# Single mutations in a minibinder against a histidine kinase/HSP90-like ATPase domain

The target was a histidine kinase/HSP90-like ATPase domain-containing protein from Pseudomonadota.

Target sequence: MRQELELVRAYLELMHMRMPDRLQFDLQADEAALALRCPPMTLLSLVENAVRHGIDPSEEGGRIDVHVRVQDGRCRAEVSDTGVGLQRAGDGPGTGLATLRERLQLVFGGDAKLNLAVLVPHGVRAELDFPAQASPA

Starting binder sequence: QSREERRQERKTERLEVFLEQMAAKYRKKKGLSKSEFKEKAKTDPEVRDFLDRVDEMVEEFLGVDSEEEIRRLIERGDAYVQ

Predicted structure:
Amino acid sequence: MRQELELVRAYLELMHMRMPDRLQFDLQADEAALALRCPPMTLLSLVENAVRHGIDPSEEGGRIDVHVRVQDGRCRAEVSDTGVGLQRAGDGPGTGLATLRERLQLVFGGDAKLNLAVLVPHGVRAELDFPAQASPA
Amino acid sequence: QSREERRQERKTERLEVFLEQMAAKYRKKKGLSKSEFKEKAKTDPEVRDFLDRVDEMVEEFLGVDSEEEIRRLIERGDAYVQ
Repeated sequence: MRQELELVRAYLELMHMRMPDRLQFDLQADEAALALRCPPMTLLSLVENAVRHGIDPSEEGGRIDVHVRVQDGRCRAEVSDTGVGLQRAGDGPGTGLATLRERLQLVFGGDAKLNLAVLVPHGVRAELDFPAQASPA
Repeated sequence: QSREERRQERKTERLEVFLEQMAAKYRKKKGLSKSEFKEKAKTDPEVRDFLDRVDEMVEEFLGVDSEEEIRRLIERGDAYVQ
């Protein structure tokens, strides 16, 4: 998890520089999450989708919040944006979700979930929910 | 730890290093501090073009799986900051 969050922060810092008046972000993670197994490149994929499909199309821009919590033996990683919301079916990254689910299957064997919700008044929340397991030594 | 999991961890490390090095090399080429780079991004279309290219490369990185494809992406990024 630590490496994934460092990568996400580095990416968001560059995207903030690209859109300084249109993108703000916050990244918060429980310390207990930092040593956990994390599906590689999955959190970044959600964040990149939030930038590309939420913030980029929004004239006024918005905010991306990345929150990672550990509770009851589960890790919950949430990426929320205040962008334009979900695009119509058939737009852009139609295969990105299948790739994410495949990565989750590889690491957790089906004991992980990816949930998407449209936010009010606009935006998207993506939530990963997976077992809190320490990274291999 | 599966072979696939280890391969994806190496991919993650390569992208992290790649992003750090691209930004640093570009700033050095332009003679900019980190704060000057941030300010110039607000008004300089060349700096914004660079940052657009970085975002495109991240998208490509997320979509490739082979070591050869990853190596080619890194090489293109290095060439771009020259």

All structures and outcomes were computed, and none was checked by experiment.

## 1. L62R

The first design replaced Leu62, in the binder's third helix, with arginine. The leucine rested against the target's Met41, Leu44 and Glu48, and made a backbone hydrogen bond with its Arg103. In a word, predicted binding was worse, and by a wide margin. Arg62 gained a salt bridge to Glu48 and a hydrogen bond to target Ser45, but lost Met41 and Arg103. The new polar bonds apparently could not compensate for putting a charge on a largely hydrophobic patch.

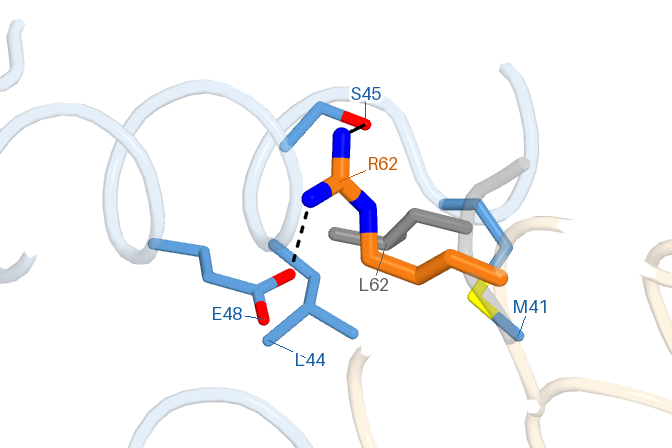
L62R beside target Met41, Leu44, Ser45 and Glu48, with the old side chain in gray, the new one in orange and target residues in blue. Dashes in these pictures mark polar contacts in a single prediction; the discussion ignores those that don't recur across predictions.

## 2. K38R

Lys38, in the binder's second helix, lay against target Met17. Given K38R, the model expected essentially unaltered binding, and the starting design remained the running best. Arginine kept the same contact, probably because either residue can offer methionine an aliphatic stem.

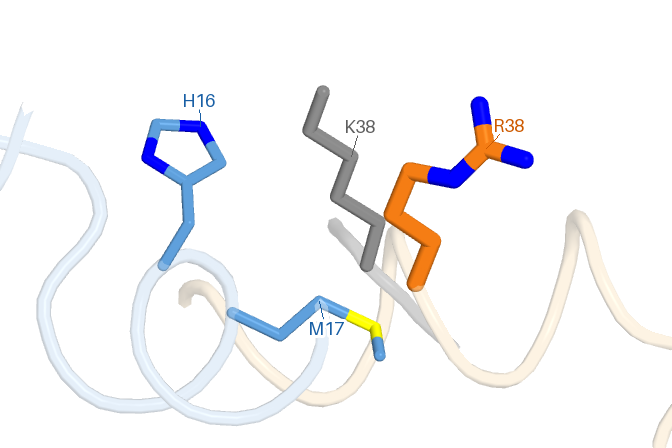
K38R with target His16 and Met17.

## 3. D55H

Asp55, in the third helix, formed salt bridges with the target's Arg18 and Arg52, hydrogen-bonded to its Tyr11 and touched its Met15, while sitting near its acidic Glu48 and Asp56. D55H appeared favorable to predicted binding and became the running best. His55 gave up the salt bridges but hydrogen-bonded to Tyr11, Arg52 and Asp56, and added contact with target Val51. Histidine can both donate and accept hydrogen bonds, so it probably suited this mix of charges without the repulsion that aspartate faced.

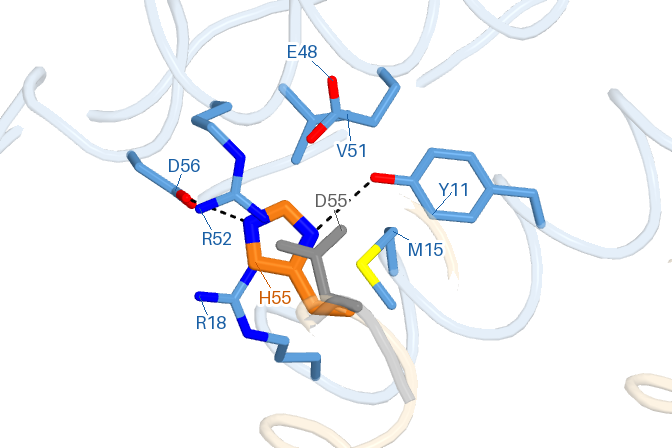
D55H among target Tyr11, Met15, Arg18, Glu48, Val51, Arg52 and Asp56.

## 4. A41Y

The binder's Ala41, in the second helix, only grazed target Met17. Predicted affinity following A41Y turned out much lower. The tyrosine reached both Met17 and Pro20 of the target, while the binder's Glu9 lost contact with target Pro40. The bulky ring may have disturbed how the binder sat, although the contacts alone did not explain so large a loss.

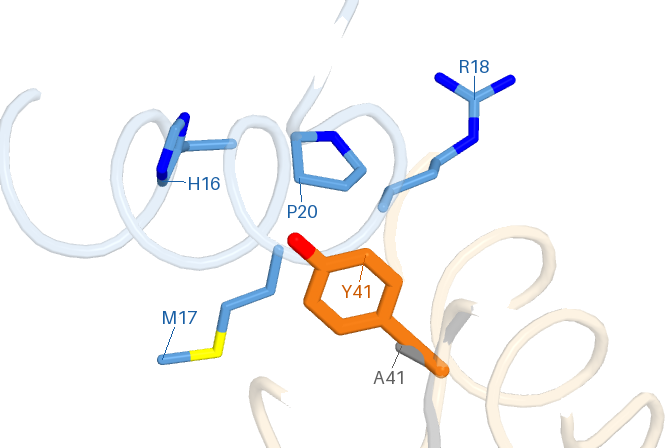
A41Y near target His16, Met17, Arg18 and Pro20.

## 5. E16Q

Glu16, in the binder's first helix, hydrogen-bonded to target Gln3 and lay near the like charge of target Glu6. With E16Q introduced, binding was predicted to stay about the same, and the mutation was not kept. Gln16 merely brushed the target's Gln3, Glu6 and Leu7. Relief from repulsion may have offset the lost hydrogen bond, or neither may have mattered much.

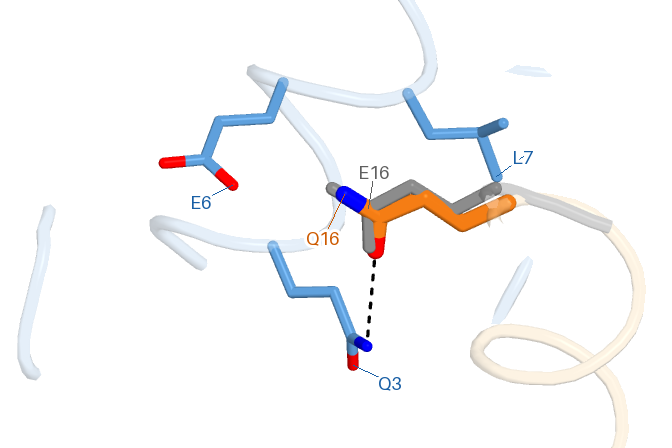
E16Q facing target Gln3, Glu6 and Leu7.

## 6. F37E

Phe37, in the second helix, set its ring against target Met17. The predicted effect of F37E could be summed up briefly as far worse. Glutamate still touched Met17, but the binder's His55 lost its backbone hydrogen bond to target Arg52. Aromatic rings pair well with methionine, and a carboxylate, which is costly to remove from water, was probably a poor substitute.

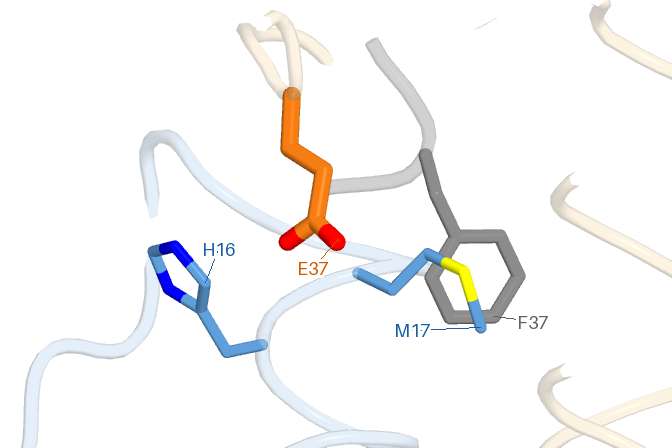
F37E with target His16 and Met17, the old binder laid onto the new pose.

## 7. H55L

This design exchanged the binder's His55, hydrogen-bonded to the target's Tyr11, Arg52 and Asp56, for leucine. Given H55L, the model expected greatly diminished binding, so histidine stayed. Leu55 touched the target's Tyr11, Met15 and Arg18, but made no hydrogen bonds and lost Val51 and Arg52. Leucine also lacks aspartate's charge, so the advantage of histidine probably depended on its polar bonds as well as on removing repulsion.

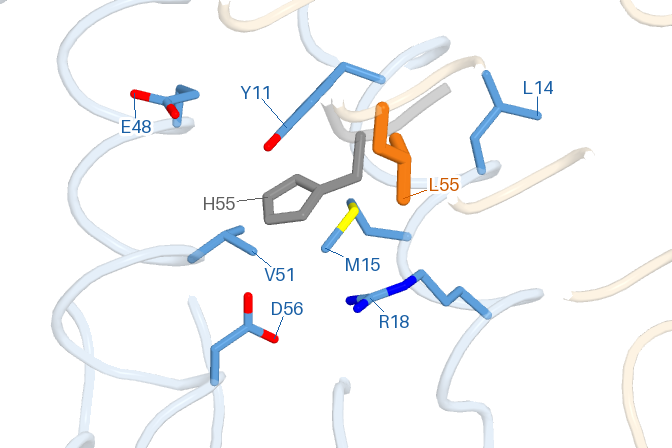
H55L among target Tyr11, Leu14, Met15, Arg18, Glu48, Val51 and Asp56.

## 8. K34E

Lys34, in the binder's second helix, had no lasting contact with the target. Placed in the running best, K34E seemed inconsequential for predicted binding and was set aside. Glu34 likewise found no partner, which probably explains why reversing the charge mattered so little.

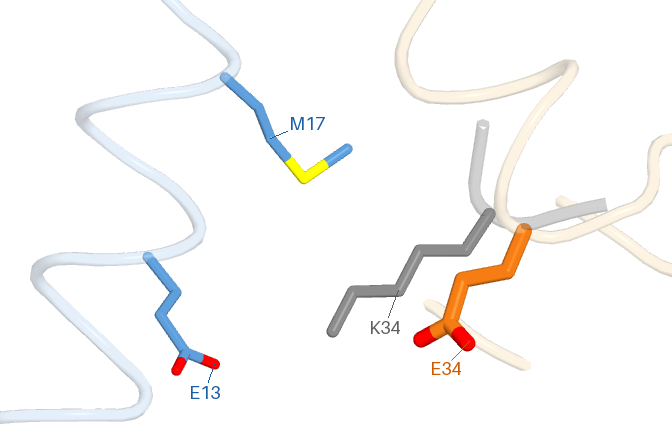
K34E with target Glu13 and Met17.

## 9. L51A

Leu51, in the third helix, nestled among the target's Leu14, Met17 and Arg18. Computed affinity following L51A came out far lower. Alanine retained only Arg18, and the binder's His55 lost its backbone hydrogen bond to target Arg52. The binder's Val54 picked up a contact with Leu14, but this apparently could not replace the hydrophobic surface that leucine had buried.

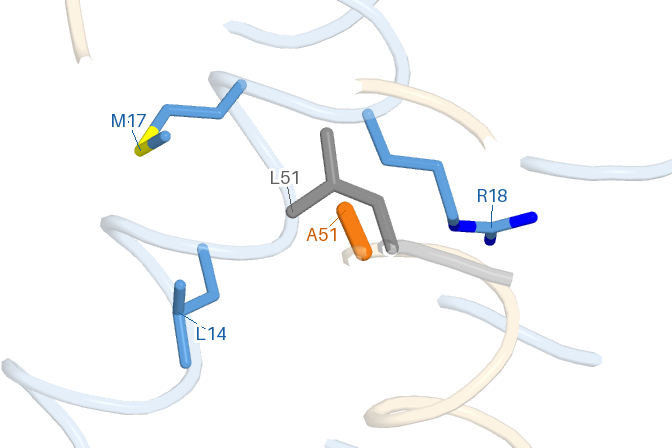
L51A against target Leu14, Met17 and Arg18.

## 10. A41G

This design removed the methyl group of the binder's Ala41, which made only glancing contact with target Met17. When A41G was introduced, predicted binding stayed roughly level, and alanine was retained. Gly41 skimmed the target's Met17 and Pro20. Together with the tyrosine result, this suggested that the position contributed little directly but tolerated bulk poorly.

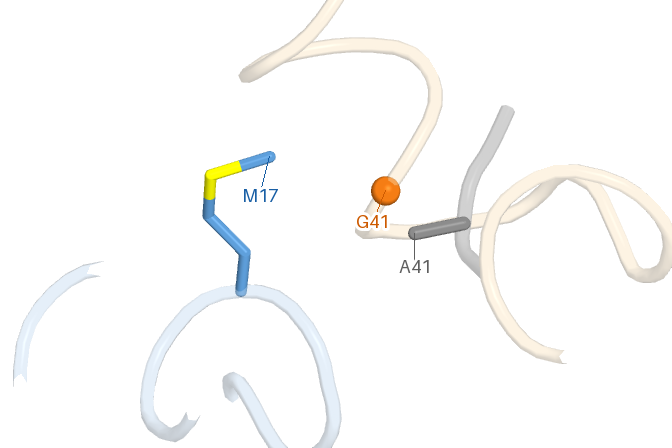
A41G beside target Met17.

## 11. L15I

Leu15, in the binder's first helix, leaned on target Leu7. In a word, L15I was predicted to be neutral, and it was not carried forward. Isoleucine kept Leu7 and also reached target Met41, while the binder's Thr12 traded Met41 for Leu7 and its Glu9 left target Pro40. The isomer seems to have redistributed the packing without a net gain.

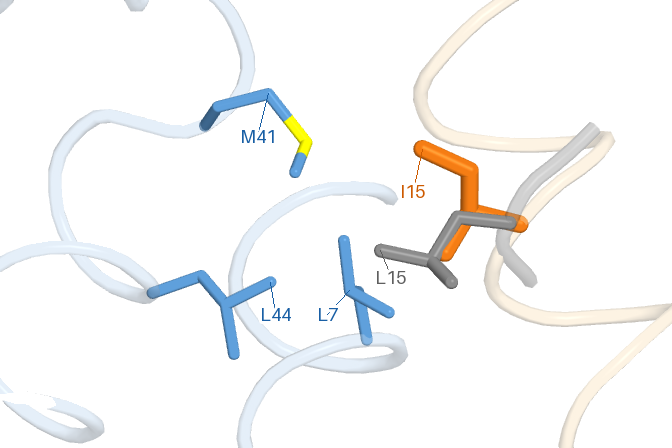
L15I with target Leu7, Met41 and Leu44.

## 12. R48Q

Arg48, in the binder's third helix, did not engage the target consistently. Given R48Q, the model expected little change in binding, and the running best stood. Gln48 made no stable contact either, so the positive charge appeared dispensable here.

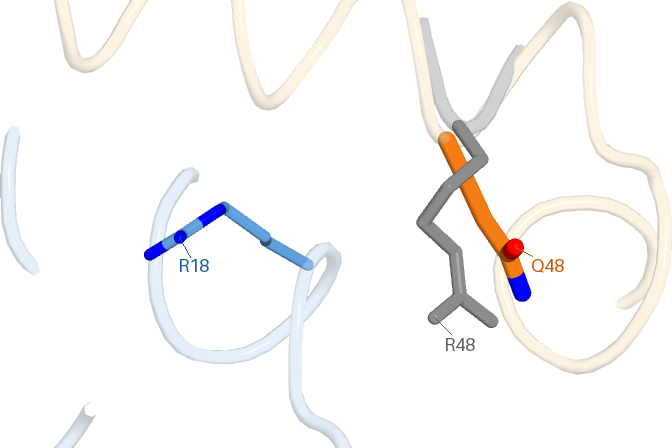
R48Q with target Arg18.

## 13. K38E

This design reversed the charge of the binder's Lys38, which adjoined target Met17. K38E appeared to make no real difference to predicted binding and was not adopted. Glu38 preserved the contact. Since lysine, arginine and glutamate all fared alike, the interaction probably relied on the side chain's stem and not its tip.

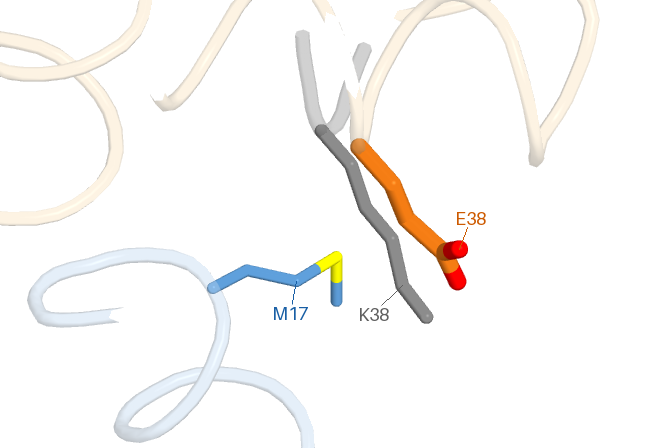
K38E next to target Met17.

## 14. K11F

Lys11, in the first helix, lay along target Met41 and near the like charge of target Arg103. Predicted affinity following K11F turned out sharply lower. Phe11 scarcely reached Met41, and the binder's Glu5, Glu9 and Glu59 lost their respective contacts with the target's Val107, Pro40 and Glu48. A rigid ring may have fitted poorly where a flexible chain had lain, outweighing any relief from repulsion.

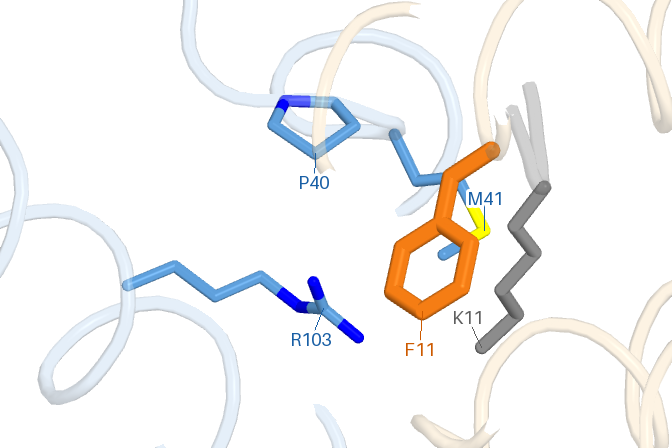
K11F near target Pro40, Met41 and Arg103.

## 15. E9M

Glu9, in the binder's first helix, touched Pro40 in a target loop. With E9M introduced, binding was expected to remain much the same, and glutamate was kept. Met9 met the same proline and nothing new, so its greater hydrophobicity apparently had little to act on.

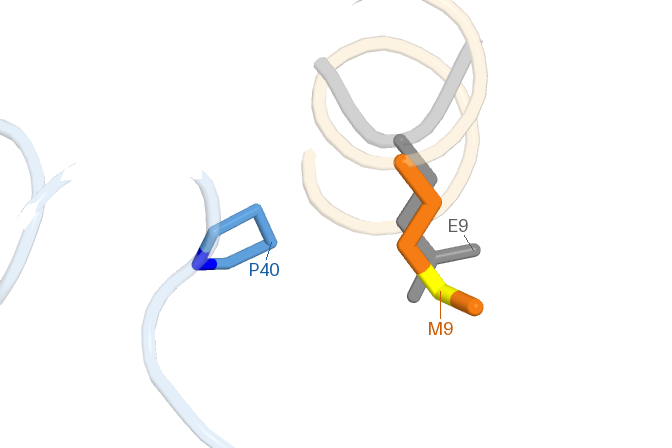
E9M beside target Pro40.

## 16. T12V

Thr12, also in the first helix, sat against the target's Gln3 and Met41. The one-word prediction for T12V was "better", and this design, which retained D55H, became the running best. Val12 kept both contacts and added the target's Leu7 and Pro40. Valine has nearly threonine's shape, with a methyl in place of the hydroxyl, which probably suited these mostly nonpolar surroundings.

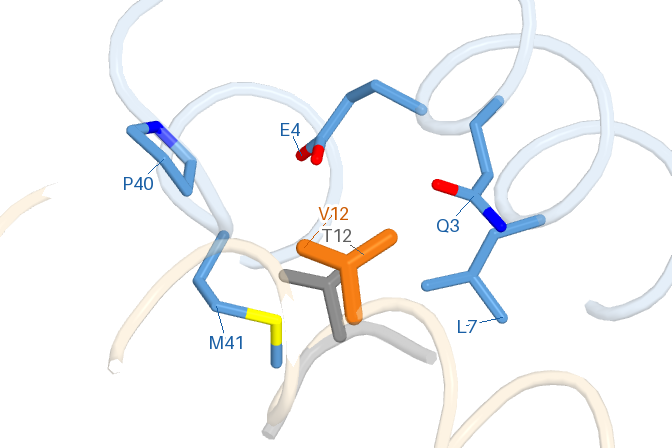
T12V among target Gln3, Glu4, Leu7, Pro40 and Met41.

## 17. Q8L

Gln8, one helical turn from the binder's Val12, rested on target Pro40. Given Q8L, the model expected improved binding, and the mutation joined D55H and T12V in the running best. Leu8 held Pro40 and also reached target Arg103, while the binder's Glu4 made contact with target Leu106. Leucine probably covered the proline ring and the arginine's aliphatic portion better than a polar amide could.

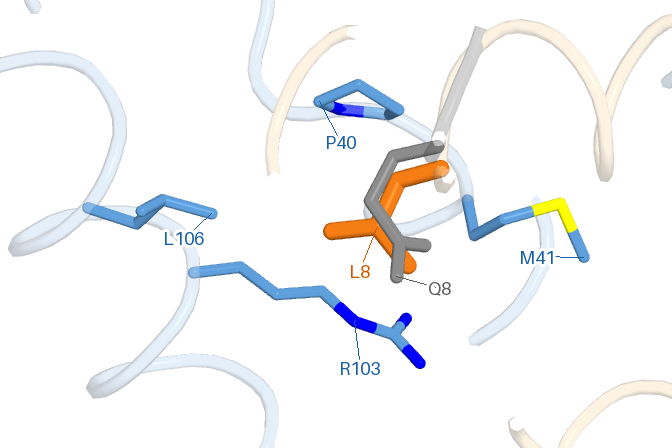
Q8L with target Pro40, Met41, Arg103 and Leu106.

## 18. F37D

This design put aspartate in place of the binder's Phe37, whose ring abutted target Met17. Placed in the running best, F37D appeared strongly unfavorable to predicted binding. Asp37 still touched Met17, but the binder's Lys38 lost that residue and its Leu51 lost target Leu14. A new salt bridge from the binder's Lys42 to target Asp21 did not make up the difference. As with glutamate, an acid seemed unable to stand in for the ring.

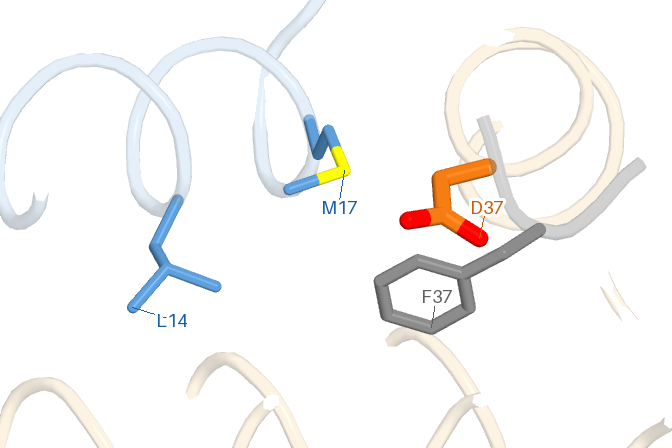
F37D with target Leu14 and Met17.

## The best design and what the target favored

The best design overall was design 17, which carried Q8L, T12V and D55H. Its interface was modelled with confidence, and it was predicted to bind far better than the starting design.

Final binder sequence: QSREERRLERKVERLEVFLEQMAAKYRKKKGLSKSEFKEKAKTDPEVRDFLDRVHEMVEEFLGVDSEEEIRRLIERGDAYVQ

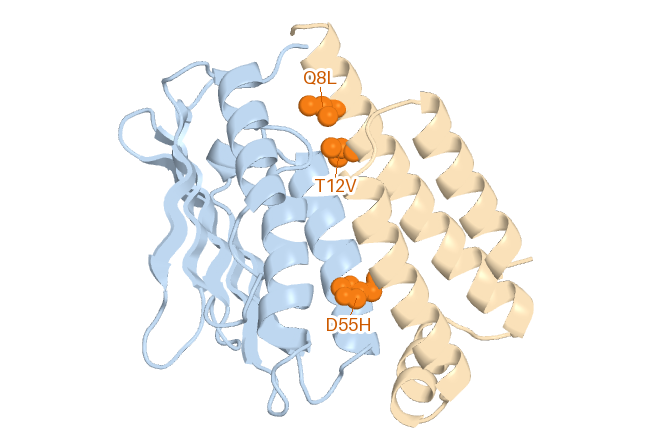
The final complex, with the target in pale blue, the binder in pale orange and the side chains that differ from the start as orange spheres.

The predictions favored hydrophobic side chains over two regions of the target. Around its Leu7, Pro40, Met41 and Leu44, these were the binder's Leu8, Val12 and Leu62, with leucine or isoleucine at position 15. Around its Leu14 and Met17, they were the binder's Phe37 and Leu51. At binder position 55, facing the target's Tyr11, Arg52 and Asp56, the preference was for hydrogen bonding without a negative charge, and histidine outperformed both aspartate and leucine.

Binder positions 9, 16, 34, 38 and 48 tolerated the substitutions tried, without a predicted gain. Position 41 favored a small residue, and position 11 favored flexible lysine over phenylalanine. The changes to avoid, by these predictions, were acids at 37, arginine at 62 despite its salt bridge, shortening Leu51, a purely hydrophobic side chain at 55, and aromatic bulk at 11 or 41.